# Mutating a minibinder against a Variovorax transcriptional repressor

The starting design was a 69-residue minibinder modelled against a largely helical surface of a transcriptional repressor from Variovorax sp. PDC80.

Target sequence: MRHAVRTRTDPRHVPLELEILAESARNRSVAKFFQRADRAIHEKIEGVVEAIPSARGLSAAELEATIDVIVAMSDGLVFRAVGNPKMNKEEVGKVMQRVVRFLVEDRKS

Starting binder: MEKERISKRSAKLLIYLFALFFGVEDPEEVAERKFEELIEEFGDSDEVSEELAEEVDKIFDEFLEKMKQ

The two are predicted to dock like this:
């Protein structure tokens, strides 16, 4: 998570990510490429999560929703970088890592 | 991919997105290099193109395979 925070909030990258997202919203061809990239990332995360013993109790639907939440947090960093440019990236990364651990490892509530 | 058409600007954005999402080191530099190589092979047209989309699709596959390693 800490690597994703630094990458997704880098001032060099944020404007470009926002541009591709806006273009995806109004250009079907671009949206299809974006969706393929998103699916590939989702599958990579799925593979990592499935290797964790505590995650083996998740149904397919629960696993997919969990990964969507993880990805949503990471995607939201691009928006947060614009809204709060002085965001404490190190502390945000620690909190995000704790949330991911809860979703995958400590789900008993 | 089916018969998609994209512009050079969209191709550049997509190549950048692929480099960023698939975890290459210094994705801005890698994407710029890949884009420059693409437009040298392709010519000077700025119009939307099926051929550009096909080349971007190949670049996507290249990045995806690298990520799996």
């Amino acid at each position: 998570m800490r690597h994703a925070v630094r990458t997704r909030t880098d001032p060099r990258h944020v404007p470009l990510e926002l541009e591709i997202l806006a273009e995806s919203a109004r250009n079907r061809s671009v949206a299809k490429f974006f969706q393929r990239a998103d699916r590939a990332i989702h599958e990579k995360i799925e593979g990592v999560v499935e290797a964790i013993p505590s995650a083996r109790g998740l149904s397919a639907a629960e696993l997919e929703a969990t990964i969507d939440v993880i990805v949503a947090m990471s995607d939201g960093l691009v928006f947060r970088a614009v809204g709060n440019p002085k965001m404490n990236k190190e502390e945000v990364g620690k909190v995000m890592q704790r949330v991911v651990r809860f979703l995958v490892e400590d789900r008993k509530s | 991919m089916e018969k998609e058409r994209i512009s050079k600007r969209s191709a550049k954005l997509l190549i950048y997105l692929f480099a960023l999402f698939f975890g290459v080191e210094d994705p801005e530099e890698v994407a710029e290099r890949k884009f420059e190589e693409l437009i040298e092979e392709f010519g000077d047209s700025d119009e939307v193109s099926e051929e550009l989309a096909e080349e971007v699709d190949k670049i996507f596959d290249e990045f995806l395979e690298k990520m799996k390693q």

The binder's first helix laid Leu13, Leu14, Leu17, Phe18, Phe21 and Phe22 along a hydrophobic strip that included target Ile20, Phe33, Phe34, Ala37 and Ile41. Its second helix reached target Arg12 and His13, while its third covered target Phe33 and formed salt bridges with target Arg36.

All structures and effects described here are model-based predictions, untested by experiment. Each mutant of the binder was compared with the baseline, the best design up to that point, and its mutations were carried forward only if it improved on that design.

1. Phenylalanine in place of Glu4 reduced predicted binding. From its loop, the glutamate had hydrogen-bonded to target Ser29 and formed a salt bridge with target Lys32. The mutant could not be placed reliably on the target, so its contacts offered no explanation.

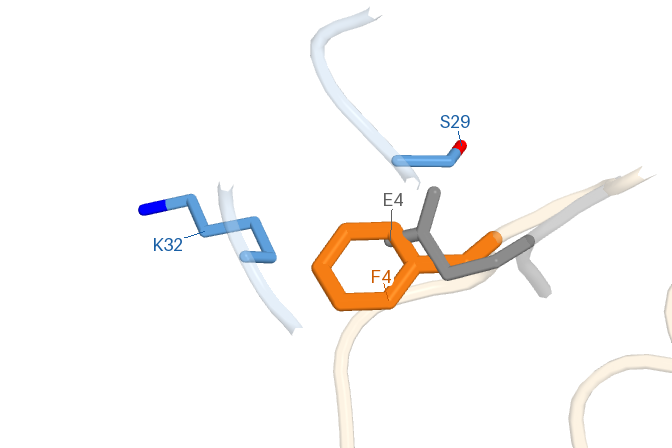
Phenylalanine in place of Glu4 is shown with target Ser29 and Lys32, the old side chain gray, the new one orange and the target residues blue. Dashes in these pictures mark polar contacts in a single prediction; the text counts only contacts that most of the models share.

2. Binding was modelled for lysine in place of Arg5, which neither helped nor hurt appreciably. The arginine had grazed target Ser29, whereas the lysine made a backbone hydrogen bond to it. Binder Glu28 meanwhile stopped packing against target Arg12, possibly offsetting that gain.

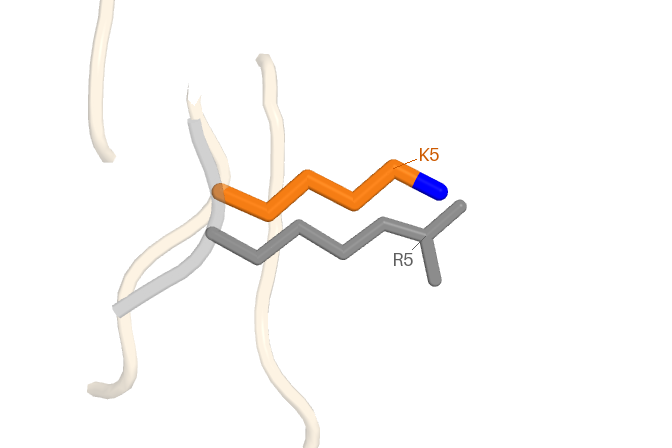
Lysine in place of Arg5 is shown, with no target residue near enough to draw.

3. Glutamate in place of Leu13, isoleucine in place of Leu17 and methionine in place of Phe18 were together predicted to weaken binding. The original residues had covered target Glu19, Ile20, Phe33, Phe34 and Ala37. No dependable complex emerged. A carboxylate beside target Glu19 may have been unfavorable, but that mutation was not isolated.

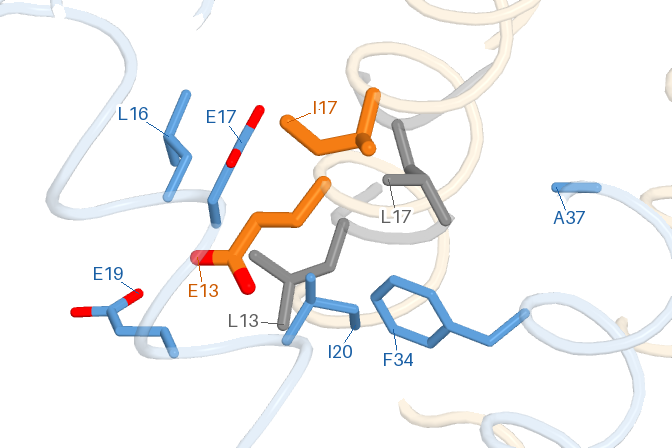
Glutamate in place of Leu13 and isoleucine in place of Leu17 appear with target Glu19, Ile20 and Phe34.

4. Introducing alanine in place of Glu4 and aspartate in place of Pro27 greatly lowered the computed affinity. Glu4 had met target Ser29 and Lys32, and Pro27, in the second helix, had rested against target His13. The mutant's position was uncertain, and neither mutation could be blamed alone.

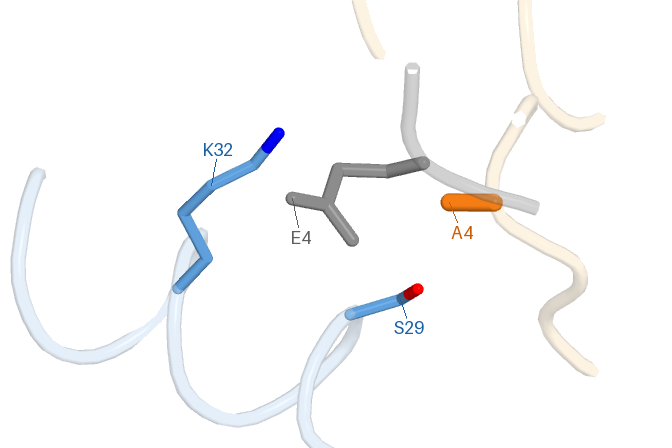
Alanine in place of Glu4 appears with target Ser29 and Lys32.

5. Glutamine in place of Met67 seemed to hurt modelled binding. Near the end of the third helix, the methionine had lain against target Ala40 and Lys44. A polar amide may suit that surface less well, although no trustworthy arrangement was obtained.

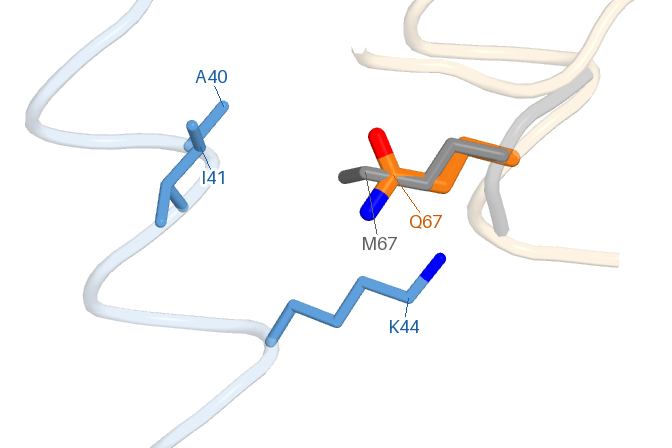
Glutamine in place of Met67 appears with target Ala40, Ile41 and Lys44.

6. What leucine in place of Glu4 did was boost predicted binding, making this mutant the baseline. Leucine gave up the hydrogen bond and salt bridge but still packed against target Ser29 and Lys32, and now reached target Phe33. Binder Glu2 also gained a salt bridge with target Arg28. Since phenylalanine had fared worse here, shape probably mattered alongside hydrophobicity.

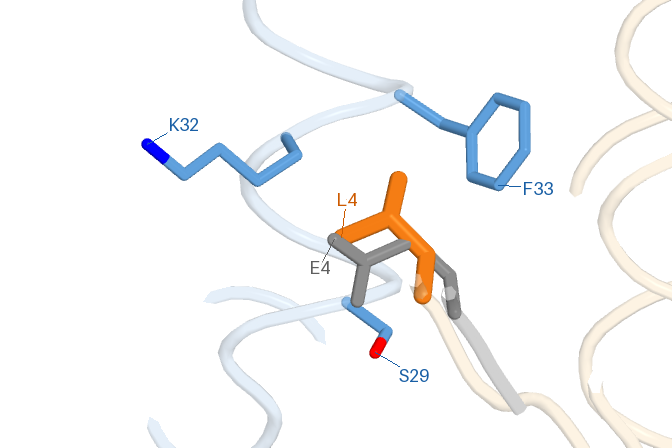
Leucine in place of Glu4 appears with target Ser29, Lys32 and Phe33.

7. Binding was computed for arginine in place of Phe21, which helped and was carried forward. The ring had touched target Phe34, Ala37 and Ile41. Arginine kept the Ile41 contact and formed a salt bridge with target Glu17. Its long stem and charged tip apparently suited this border between nonpolar and charged surface, despite the like charge of target Arg8 nearby and binder Tyr16 losing contact with target His13.

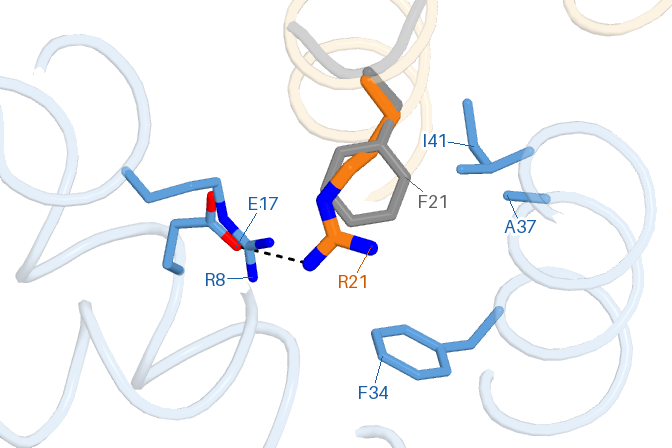
Arginine in place of Phe21 appears with target Arg8, Glu17, Phe34, Ala37 and Ile41.

8. Proline in place of Ala53, with methionine in place of Val56, was predicted to weaken binding. Both original residues had packed against target Phe33. Methionine still did, but proline only brushed the ring, and binder Leu4 lost it altogether. Proline may have distorted the third helix, although its effect was not separated from methionine's.

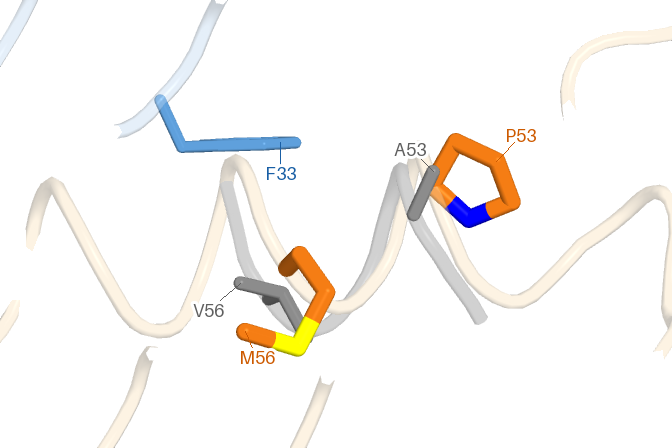
Methionine in place of Val56 and proline in place of Ala53 appear with target Phe33.

9. Introducing phenylalanine in place of Leu14, arginine in place of Glu28 and serine in place of Asp61 sharply lowered the expected affinity. Leu14 had fitted against target Val30 and Phe33, while the acidic residues had paired with target Arg12 and Arg36, respectively. Crowding, repulsion and lost charge pairing were all plausible, but no reliable complex was available to distinguish them.

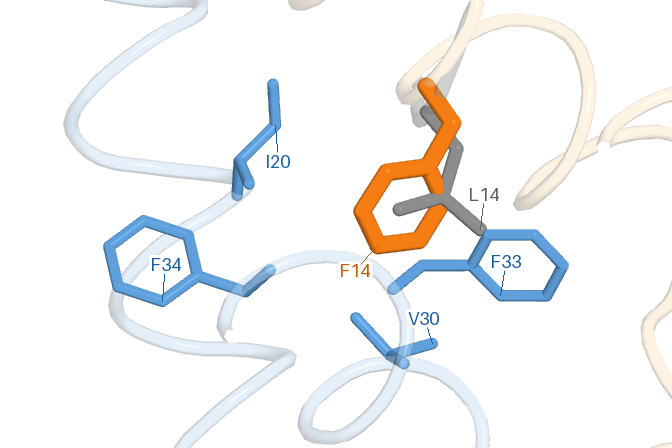
Phenylalanine in place of Leu14 appears with target Ile20, Val30, Phe33 and Phe34.

10. Tryptophan in place of Phe60 seemed to hurt predicted binding. The larger ring retained target Arg36 and Ala37 and added Ala40. However, binder Phe18 and Phe22 lost contact with target Ala37, and Phe22 also left target Ile41, suggesting that the extra bulk displaced its neighbors.

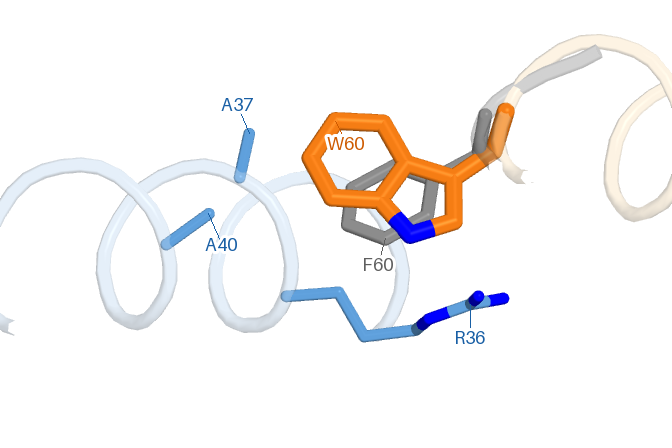
Tryptophan in place of Phe60 appears with target Arg36, Ala37 and Ala40.

11. Tyrosine in place of Phe22 greatly reduced modelled binding. Both rings lay against target Ala37, Ala40 and Ile41, and tyrosine added a hydrogen bond to the Ala37 backbone. The contacts did not explain so large a loss, though burying a hydroxyl may have cost more than the bond repaid.

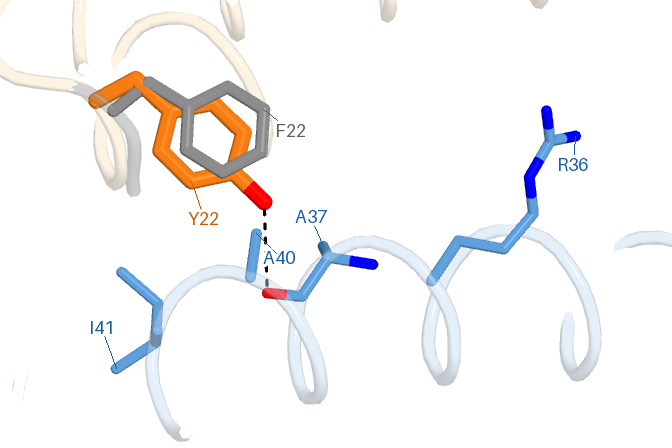
Tyrosine in place of Phe22 appears with target Arg36, Ala37, Ala40 and Ile41.

12. Binding was modelled for phenylalanine in place of Leu20, isoleucine in place of Val56 and asparagine in place of Asp61, which together hurt it. The first two preserved contacts with target His13 and Phe33, respectively. The neutral asparagine lost the salt bridge with target Arg36, a possible cause that was not isolated.

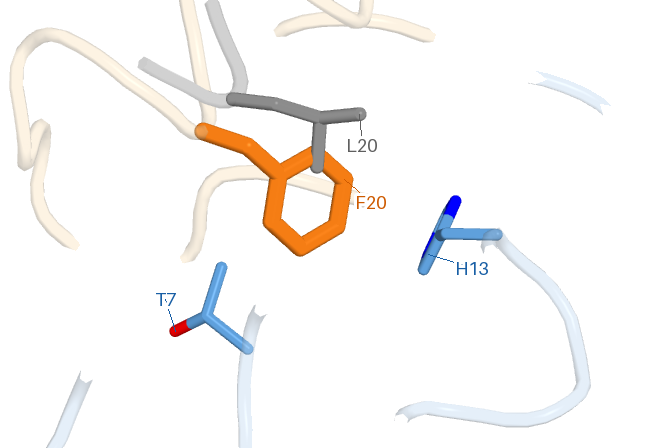
Phenylalanine in place of Leu20 appears with target Thr7 and His13.

13. Lysine in place of Arg5, with phenylalanine in place of Tyr16, was predicted to strengthen binding, and both entered the baseline. Lysine kept the backbone hydrogen bond that arginine by then made to target Ser29. Phenylalanine packed against target His13 as well as Leu16, the tyrosine's partner. Because lysine alone had been neutral on an earlier baseline, removing the hydroxyl was the likelier contributor.

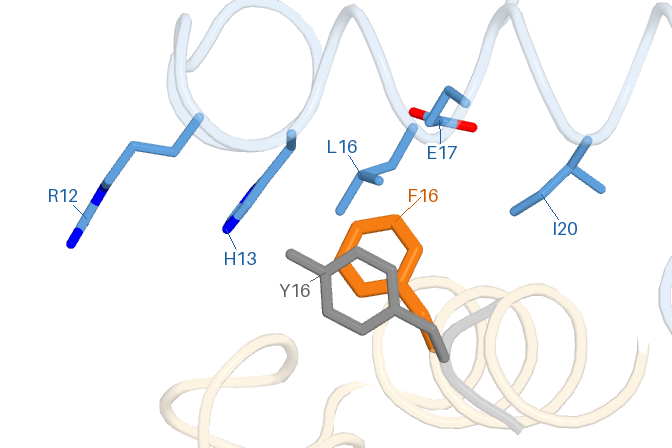
Phenylalanine in place of Tyr16 appears with target His13, Leu16 and their neighbors.

14. Introducing glutamine in place of Met67 into this baseline lowered the predicted affinity, as it had earlier. Either side chain touched target Lys44, but in the mutant, binder Phe22 lost contact with target Ala37. The repeated result suggested a preference for a nonpolar residue here.

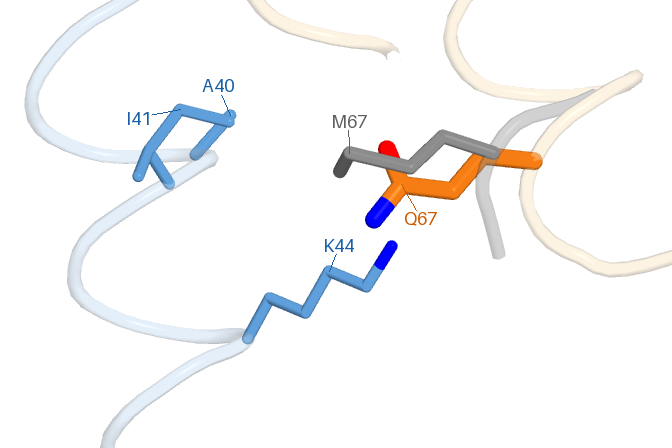
Glutamine in place of Met67 appears with target Ala40, Ile41 and Lys44.

15. Valine in place of Phe16 seemed to hurt computed binding. Valine retained target Leu16 but lost His13, probably because it was too short to span both as the ring had.

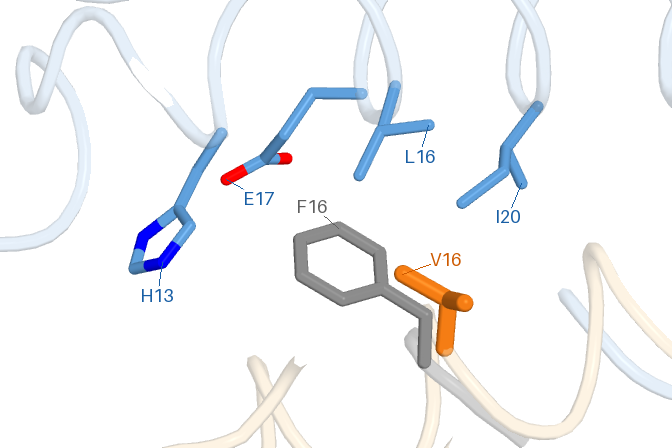
Valine in place of Phe16 appears with target His13, Leu16, Glu17 and Ile20.

16. Alanine in place of Asp57 left predicted binding essentially as it was, and was not kept. Packing against target Phe33 survived, while the salt bridge with target Arg36 disappeared. Binder Asp61 still paired with that arginine, which may have made Asp57 dispensable.

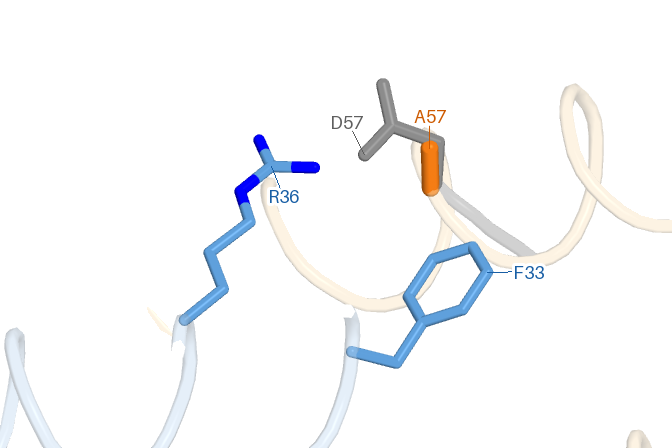
Alanine in place of Asp57 appears with target Phe33 and Arg36.

17. Binding was computed for tyrosine in place of Leu17, isoleucine in place of Glu28 and valine in place of Leu52, which together helped greatly and gave a new baseline. Tyrosine added target Ala37 to the leucine's contacts with Ile20 and Phe34. Isoleucine covered target Arg12, His13 and Leu16, where glutamate had packed only against Leu16. Neither residue at position 52 touched the target steadily. Binder Ile6 also gained target Ser29 and Phe33, while binder Arg9 lost both its salt bridge with target Glu19 and its proximity to the like-charged target Arg26. Broader packing probably helped, but no single mutation could be credited.

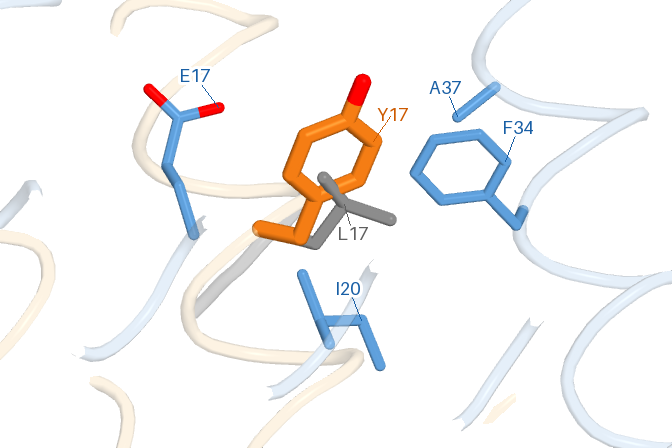
Tyrosine in place of Leu17 appears with target Glu17, Ile20, Phe34 and Ala37.

18. Phenylalanine in place of Arg9 was predicted to leave binding about unchanged, and the baseline stood. The arginine no longer had a stable partner, and the ring only skimmed target Glu19, so there was apparently little to lose or gain.

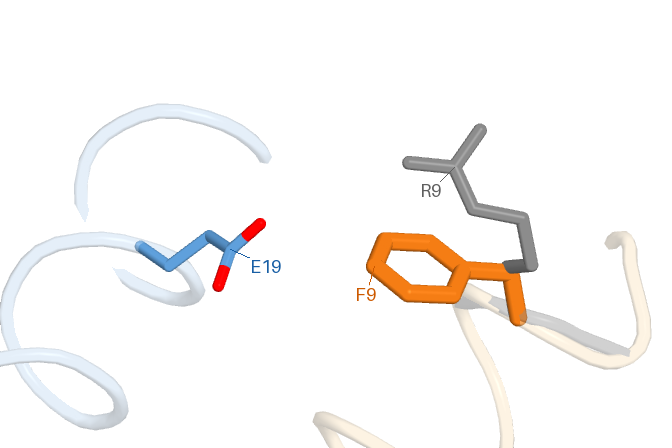
Phenylalanine in place of Arg9 appears with target Glu19.

The best design was mutant 17, which carried Leu4, Lys5, Phe16, Tyr17, Arg21, Ile28 and Val52. It was predicted to bind far better than the starting design, with a confidently modelled interface.

Final binder: MEKLKISKRSAKLLIFYFALRFGVEDPIEVAERKFEELIEEFGDSDEVSEEVAEEVDKIFDEFLEKMKQ

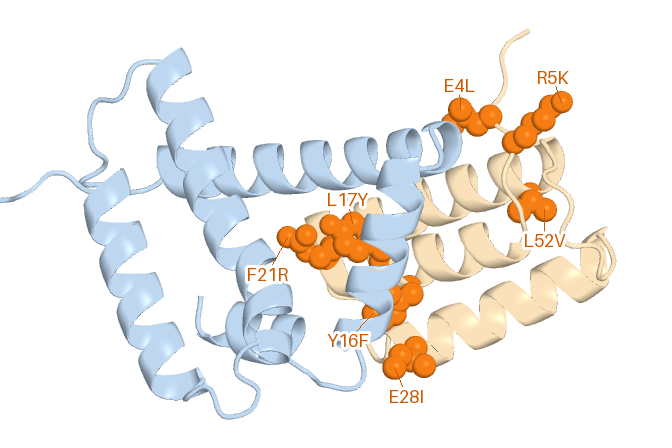
The final complex is shown with the target pale blue, the binder pale orange and the side chains that differ from the start as orange spheres.

Overall, the predictions favored closely fitted, largely nonpolar packing. Binder Leu13, Leu14, Tyr17, Phe18, Phe22 and Phe60 covered the target strip from Ile20 to Ile41, and the aliphatic binder residues Leu4, Ile6, Ala53 and Val56 gathered around target Phe33. Target His13 and Leu16 were best served by an aromatic ring at binder position 16, accompanied in the final design by isoleucine at 28. Charge suited the margins, where binder Asp61 paired with target Arg36, and binder Arg21 paired with target Glu17 at first and Asp75 in the final complex.

The predictions disfavored phenylalanine at binder position 4, valine at 16, a larger ring at 60, glutamine at 67 and especially a hydroxyl on the ring at 22. Glutamate at 13, aspartate at 27, arginine at 28, proline at 53 and removal of the charge at 61 also warranted caution, although they were examined only in combinations.